User: Here is the target, an alphaproteobacterial protein annotated as "Twin-arginine translocation pathway signal": MSTPRITLAPQAPEVITAELNSTRLLDPRGQVRKELMERAVAALDIHTHKITKRDRMYLVDFTKYSGEERLYEVDLEGGAITLMRTCHGRGSDPAHSGYAREFGNTPDSHMSSVGAFATAGASFGAQQGPNVLLDGLEYSNNRARERAIIIHGADYADPSFLAREGKLGRSYGCFSVAHHDLPRLRERMGEGRLLFAWA

And here is the starting 84-residue minibinder: MVNVDGKFIYVDIKFKVGKTAINFIVLLSERPDGIILAITRRKNPDQKVSKKTLRKAAKLLSEVLEEMMKEQGKKVDIKFIGIN

Here is the predicted structure of the unmutated complex.
Amino acid sequence: MSTPRITLAPQAPEVITAELNSTRLLDPRGQVRKELMERAVAALDIHTHKITKRDRMYLVDFTKYSGEERLYEVDLEGGAITLMRTCHGRGSDPAHSGYAREFGNTPDSHMSSVGAFATAGASFGAQQGPNVLLDGLEYSNNRARERAIIIHGADYADPSFLAREGKLGRSYGCFSVAHHDLPRLRERMGEGRLLFAWA
Amino acid sequence: MVNVDGKFIYVDIKFKVGKTAINFIVLLSERPDGIILAITRRKNPDQKVSKKTLRKAAKLLSEVLEEMMKEQGKKVDIKFIGIN
Repeated sequence: MSTPRITLAPQAPEVITAELNSTRLLDPRGQVRKELMERAVAALDIHTHKITKRDRMYLVDFTKYSGEERLYEVDLEGGAITLMRTCHGRGSDPAHSGYAREFGNTPDSHMSSVGAFATAGASFGAQQGPNVLLDGLEYSNNRARERAIIIHGADYADPSFLAREGKLGRSYGCFSVAHHDLPRLRERMGEGRLLFAWA
Repeated sequence: MVNVDGKFIYVDIKFKVGKTAINFIVLLSERPDGIILAITRRKNPDQKVSKKTLRKAAKLLSEVLEEMMKEQGKKVDIKFIGIN
């Protein structure tokens, strides 16, 4: 209801006022696992030199089944959270259980990597088409560029695949998403935002 | 009233410094060691503000947030990121 006003004594006759417009909880429904949110927020602190845009961030919860919404766009201005699905790498789930259980950064392992990535802009590749580039910021994922780990659309991430198979297909480590989700990500991720993946 | 007790809290706060109004969005989060992270950005990043005015507004922001935490009976250390 109220908008509190705080008046600080100025050092000169300049009037200085502060007005608290609102306070809100981030993730009031608890949609994001607490540890994932804590680690992502810590990554914003640790990687301030690379994560230069802090209006939103992207989280992936690899404890969840691939058929669940486990990719989150977190609006750091208003607290809205948008849910999407994403695949994991074949090397992280060789039996295709739908759960990624192994993670790695080794070229050709086809594993998903965990940790902080910086988004590096919308791009286009001959094989994968439209995508978003990523740079790994931690030892756990710092070969992402070398491994061509990106966000891209894939038929095996689409709702029709999920409806038919009961789970998403697997990538070679990329964050594959439904084709209908990719335009939003390409428009909004840009350069210098956090993508944080954890299990 | 701002209570970060295990939660992630937005604060939307506006300062008038002379004729200039600067609006900050601050995400507050408590680290396990008890330090409060204040991840801070200007709501309107394209607003043209002198470095002097911005530094003054940032100092006031830190003072206001510290006072708000103190009003809740807590002595806390706050680490700010995002204001430059």

Where do they meet?

Expert: The binder's first strand pairs with the target's backbone between Thr17 and Leu26. Its sheet also covers the target helix bearing Val41 and Asp45, and the target loops around Arg54 and Glu77. All structures and binding effects here are computed rather than measured.

User: Binder Lys14 and Lys79 form salt bridges with target Glu19 and Asp45, while binder Val76 makes no lasting contact. If K14R, V76I and K79R are the only differences, does predicted binding stay the same?

Expert: No, it is predicted to decrease, so the start remains the working design. The binder shifts and both salt bridges disappear, a plausible cause, though the mutations cannot be judged separately.

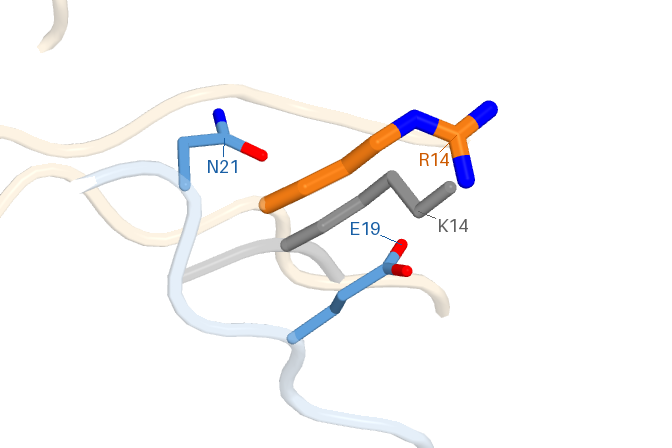
K14R near target Glu19 and Asn21, with the old side chain overlaid in gray, the new one in orange and target residues in blue. Throughout, dashed lines are the polar contacts of just the one model drawn; the text counts only contacts that most of the models share.

User: Binder Tyr10 lies against target Arg24, Leu26 and Leu76 through Gly78, and hydrogen-bonds to the backbone of target Asp75 and Glu77. Assume Y10I is introduced. Is binding predicted to drop?

Expert: No, it's predicted to rise sharply, and Y10I enters the working design. Ile10 keeps the backbone bond to target Arg24 and touches target Leu26, Leu76 and Glu77. Binder Leu27 and Arg41 now reach target Val41 and Arg54, suggesting that a compact hydrophobic residue lets the sheet settle closer.

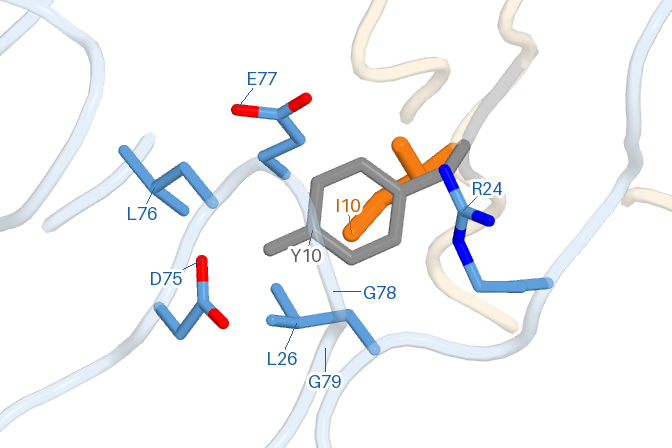
Y10I among target Arg24, Leu26, Leu76 and Glu77.

User: Binder Phe15 rests on target Ala18, and binder Leu37 and Ile81 on target Asp45. Are F15G, L37E and I81F together harmful or helpful?

Expert: Harmful, by the prediction. Phe81 adds contact with target Thr48 and Arg54, but Gly15 has no side chain to pack, and Glu37 puts a negative charge beside target Asp45. Either could contribute.

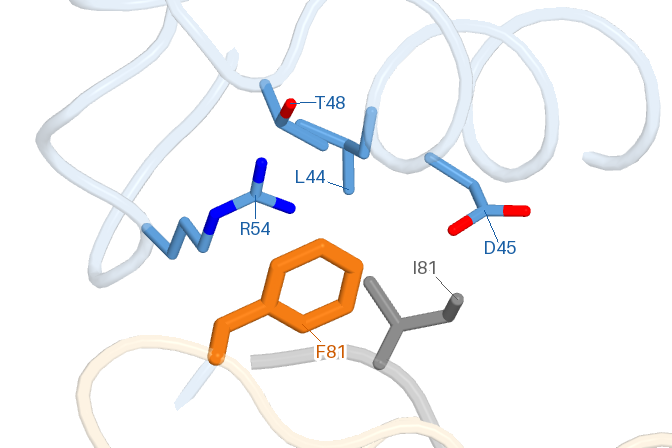
I81F overlaid near target Asp45, Thr48 and Arg54.

User: Leu60, on the binder's helix, touches target Ile16. Is the L60K variant predicted to bind more tightly than the working design?

Expert: No, modelled binding is weaker. Lys60 still meets target Ile16, but packing rearranges across the sheet. A charge probably sits poorly against this hydrophobic partner.

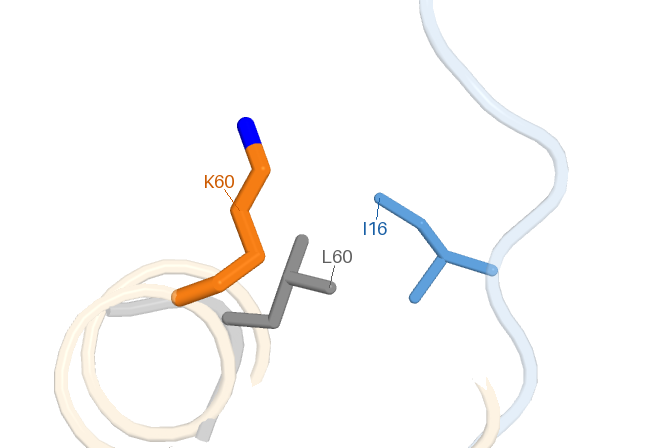
L60K overlaid beside target Ile16.

User: Back to binder Phe15, on target Ala18. Is the design expected to bind worse after F15I?

Expert: No, it is expected to bind about the same, and Phe15 stays. Isoleucine also covers target Ala18, so an aromatic ring seems unnecessary.

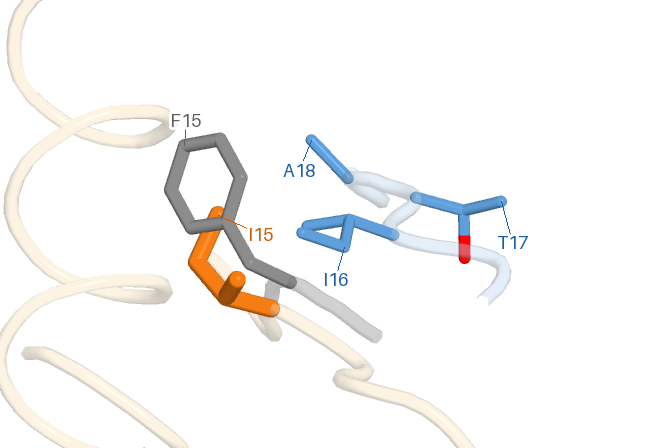
F15I beside target Ile16, Thr17 and Ala18.

User: Binder Asp12 pairs with the backbone of target Asn21 and Ser22, makes a further hydrogen bond to that asparagine, and lies near target Glu77. Tell me plainly whether D12E helps or harms.

Expert: It harms predicted binding. Glu12 keeps those bonds, while packing on target Leu20, Leu44 and Glu77 thins elsewhere. The local contacts offer no clear explanation.

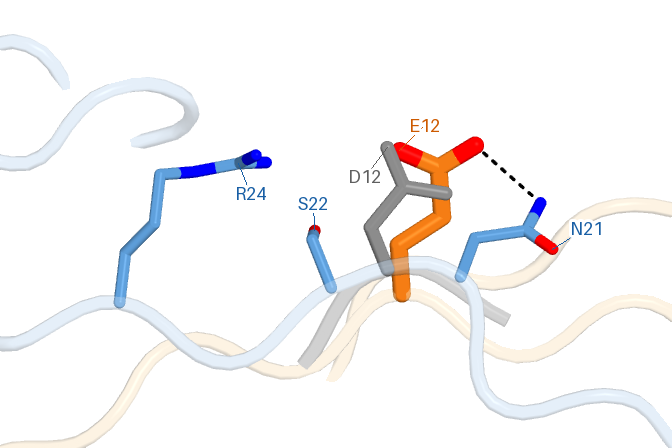
D12E near target Asn21, Ser22 and Arg24.

User: Phe8, in a binder loop, contacts target Leu26, Met37, Glu38 and Val41. With F8V as the only difference, does predicted binding hold steady?

Expert: Yes, the prediction is about level, and Phe8 stays. Valine retains target Leu26 and Val41, which suggests the ring's longer reach is dispensable.

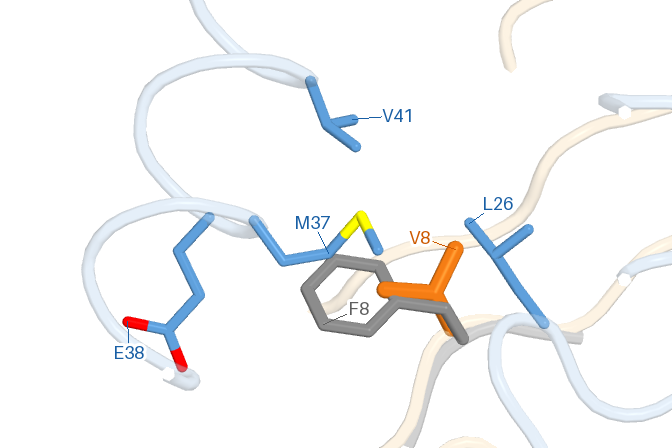
F8V facing target Leu26, Met37, Glu38 and Val41.

User: Binder Val11 only grazes the target strand, while binder Ile39 and Ile81 touch target Leu44 and Asp45. Suppose V11L, I39L and I81H are introduced. Is binding predicted to fall?

Expert: No, it's predicted to rise, and all three join the working design. Leu11 packs against target Leu20 and Thr23, Leu39 spans target Leu44 and Asp45, and His81 hydrogen-bonds to target Thr48 while touching target Arg54. Together these gains apparently outweigh the loss of binder Lys79's salt bridge.

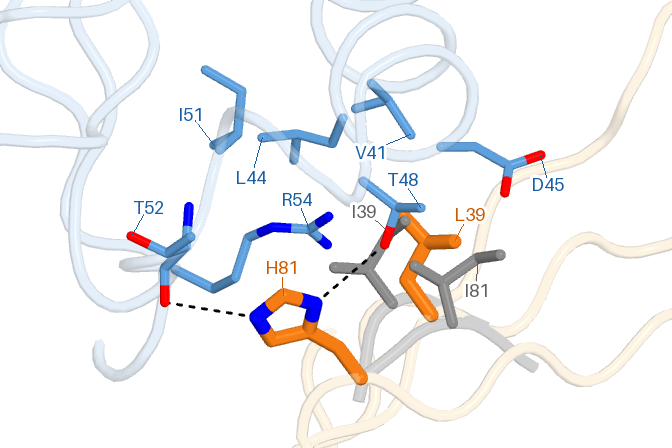
I81H and I39L overlaid near target Leu44, Asp45, Thr48 and Arg54.

User: Binder Ile9 skims target Thr23 through Leu25, binder Lys14 pairs with target Glu19, and binder Arg41 hydrogen-bonds to target Arg54's backbone. Do I9Q, K14Y and R41N harm or help the complex?

Expert: They are predicted to harm it. Gln9 remains peripheral, Tyr14 touches target Glu19 without a salt bridge, and Asn41 bonds to target Arg54 differently. The missing charge pair is one possible cause.

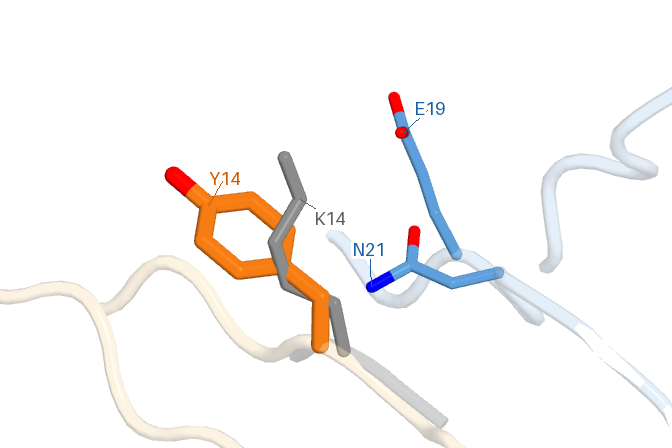
K14Y beside target Glu19 and Asn21.

User: Binder Asp12 still hydrogen-bonds to target Asn21. Is the D12Y variant expected to bind more tightly?

Expert: No, predicted binding is essentially unchanged, so Asp12 stays. Tyrosine preserves the backbone pairing and bonds to target Arg24 and the backbone of target Glu77, perhaps compensating for the lost side-chain bond.

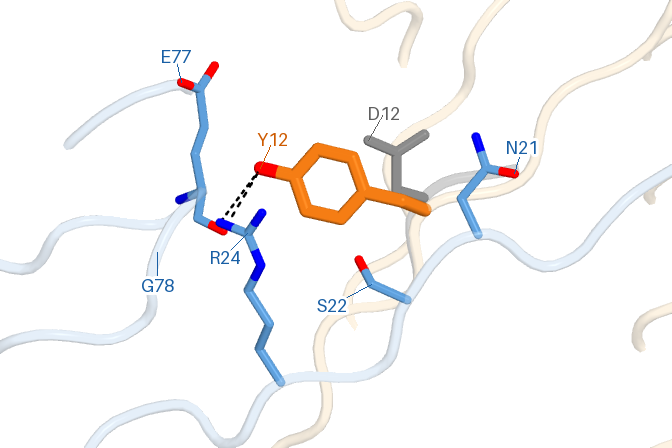
D12Y among target Asn21, Arg24 and Glu77.

User: On the binder's third strand, Leu37 brushes target Val41 and Asp45, Leu39 covers target Leu44 and Asp45, and Arg41 holds target Arg54. Is this a worse binder after L37V, L39M and R41S?

Expert: Yes, it is predicted to bind far worse. None of the three new residues keeps a stable contact, so this strand seems to lose its hold on the target.

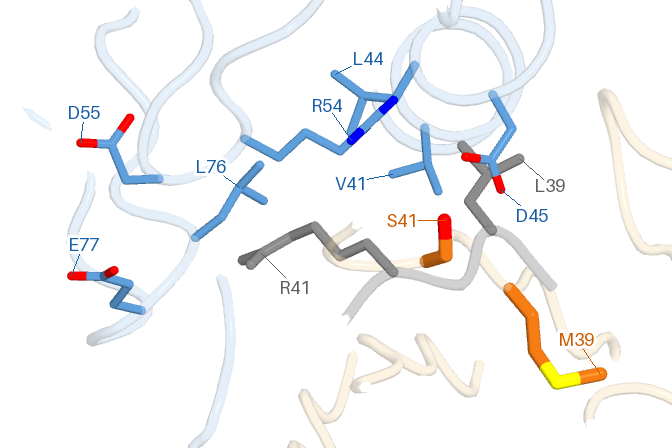
R41S and L39M near target Leu44, Asp45 and Arg54.

User: F15D replaces the binder ring lying on target Ala18. Plainly, does it help or harm?

Expert: It greatly harms predicted binding. The binder adopts a different pose, with Asp15 scarcely reaching target Glu19 and Leu20. Since isoleucine is tolerated, this position likely needs hydrophobic packing that a carboxylate cannot supply.

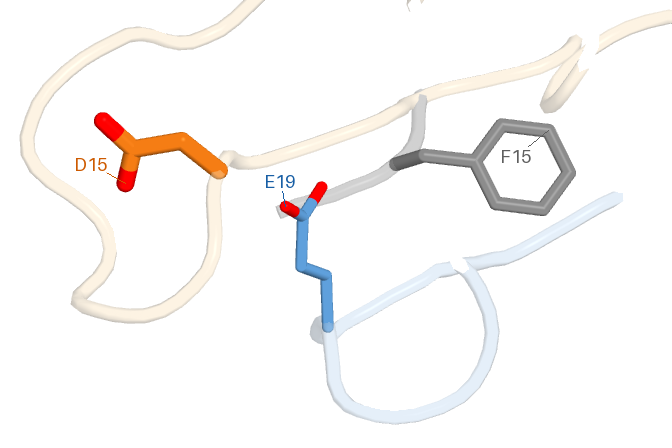
F15D near target Glu19, with the old binder laid onto the new pose.

User: Val2, in a binder loop, just grazes target Thr23. If V2L is the only change, does predicted binding remain the same?

Expert: Yes, it is predicted to stay about the same, and Val2 is kept. Leucine makes the same glancing contact, probably too marginal to matter.

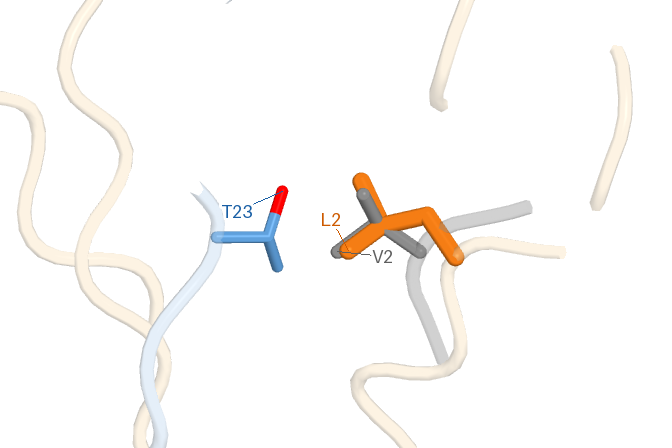
V2L beside target Thr23.

User: Binder Ile10 sits against target Leu26, Leu76 and Glu77, binder Leu37 skims the target helix, and binder Arg41 contacts target Arg54. Assume I10V, L37N and R41D. Is binding predicted to drop?

Expert: Yes, it's predicted to drop, despite a salt bridge between Asp41 and target Arg54. Val10 no longer reaches target Leu76, Asn37 has no lasting partner, and binder Leu39 leaves target Leu44. The lost packing may outweigh the charge attraction.

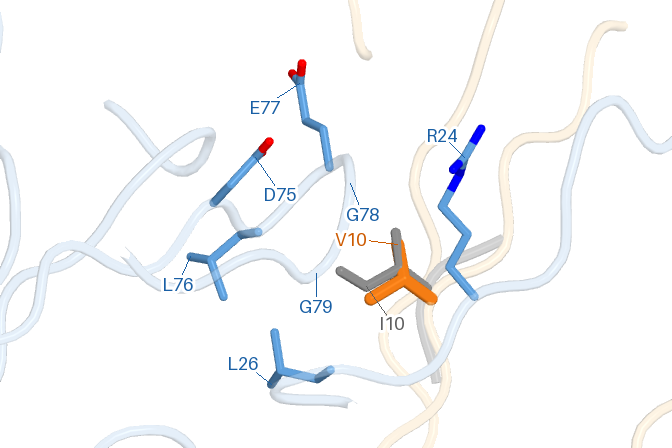
I10V among target Leu26, Leu76 and Glu77.

User: Binder Phe8 spans target Leu26 and the nearby helix, while binder Ile13 and Phe15 touch target Leu20 and Ala18. Are F8E, I13A and F15L harmful or helpful?

Expert: Very harmful, according to the prediction. Glu8 gives up the helix packing and sits near the like charge of target Glu38, and Ala13 hardly reaches target Leu20. Leu15 packs against target Ile16 and Ala18, so the other two mutations are likelier causes, though neither is isolated.

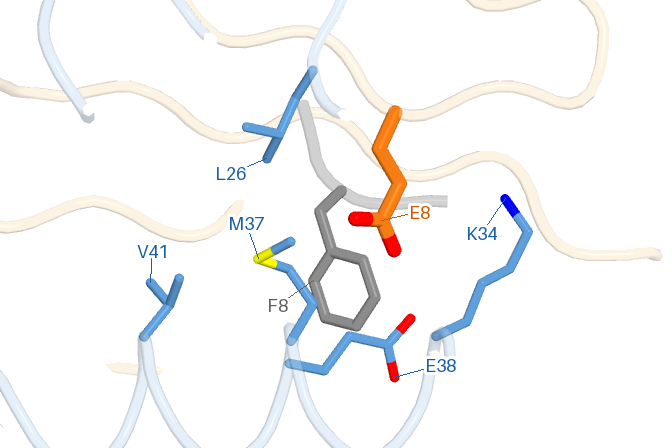
F8E facing target Leu26, Glu38 and Val41.

User: Which design comes out best overall?

Expert: The one carrying Y10I, V11L, I39L and I81H, which has a confidently modelled interface and is predicted to bind far better than the start: MVNVDGKFIILDIKFKVGKTAINFIVLLSERPDGIILALTRRKNPDQKVSKKTLRKAAKLLSEVLEEMMKEQGKKVDIKFHGIN

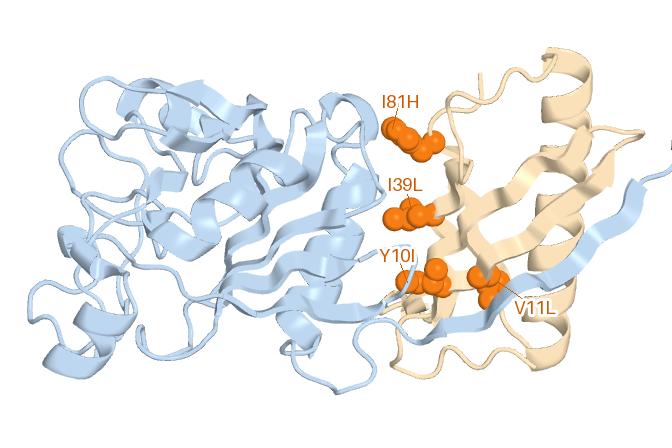
The final complex, with the target pale blue, the binder pale orange and side chains that differ from the start as orange spheres.

User: What does this target want from a binder?

Expert: The predictions favor a strand that pairs with the target's backbone and carries hydrophobic side chains. The clearest preference is isoleucine over tyrosine at binder position 10, against target Leu26 and Leu76. Binder position 15 accepts phenylalanine or isoleucine, position 8 phenylalanine or valine, and position 12 aspartate or tyrosine.

Grouped mutations suggest, less firmly, that binder Leu11, Ile13 and Leu39 supply useful packing, while binder Lys14, Arg41 and His81 provide polar links to target Glu19, Arg54 and Thr48, respectively.

The predictions disfavor charges at binder positions 15 and 60, glutamate at 12 and, more tentatively, acidic residues facing target Glu38 or Asp45 and changes that strip the third strand of its contacts.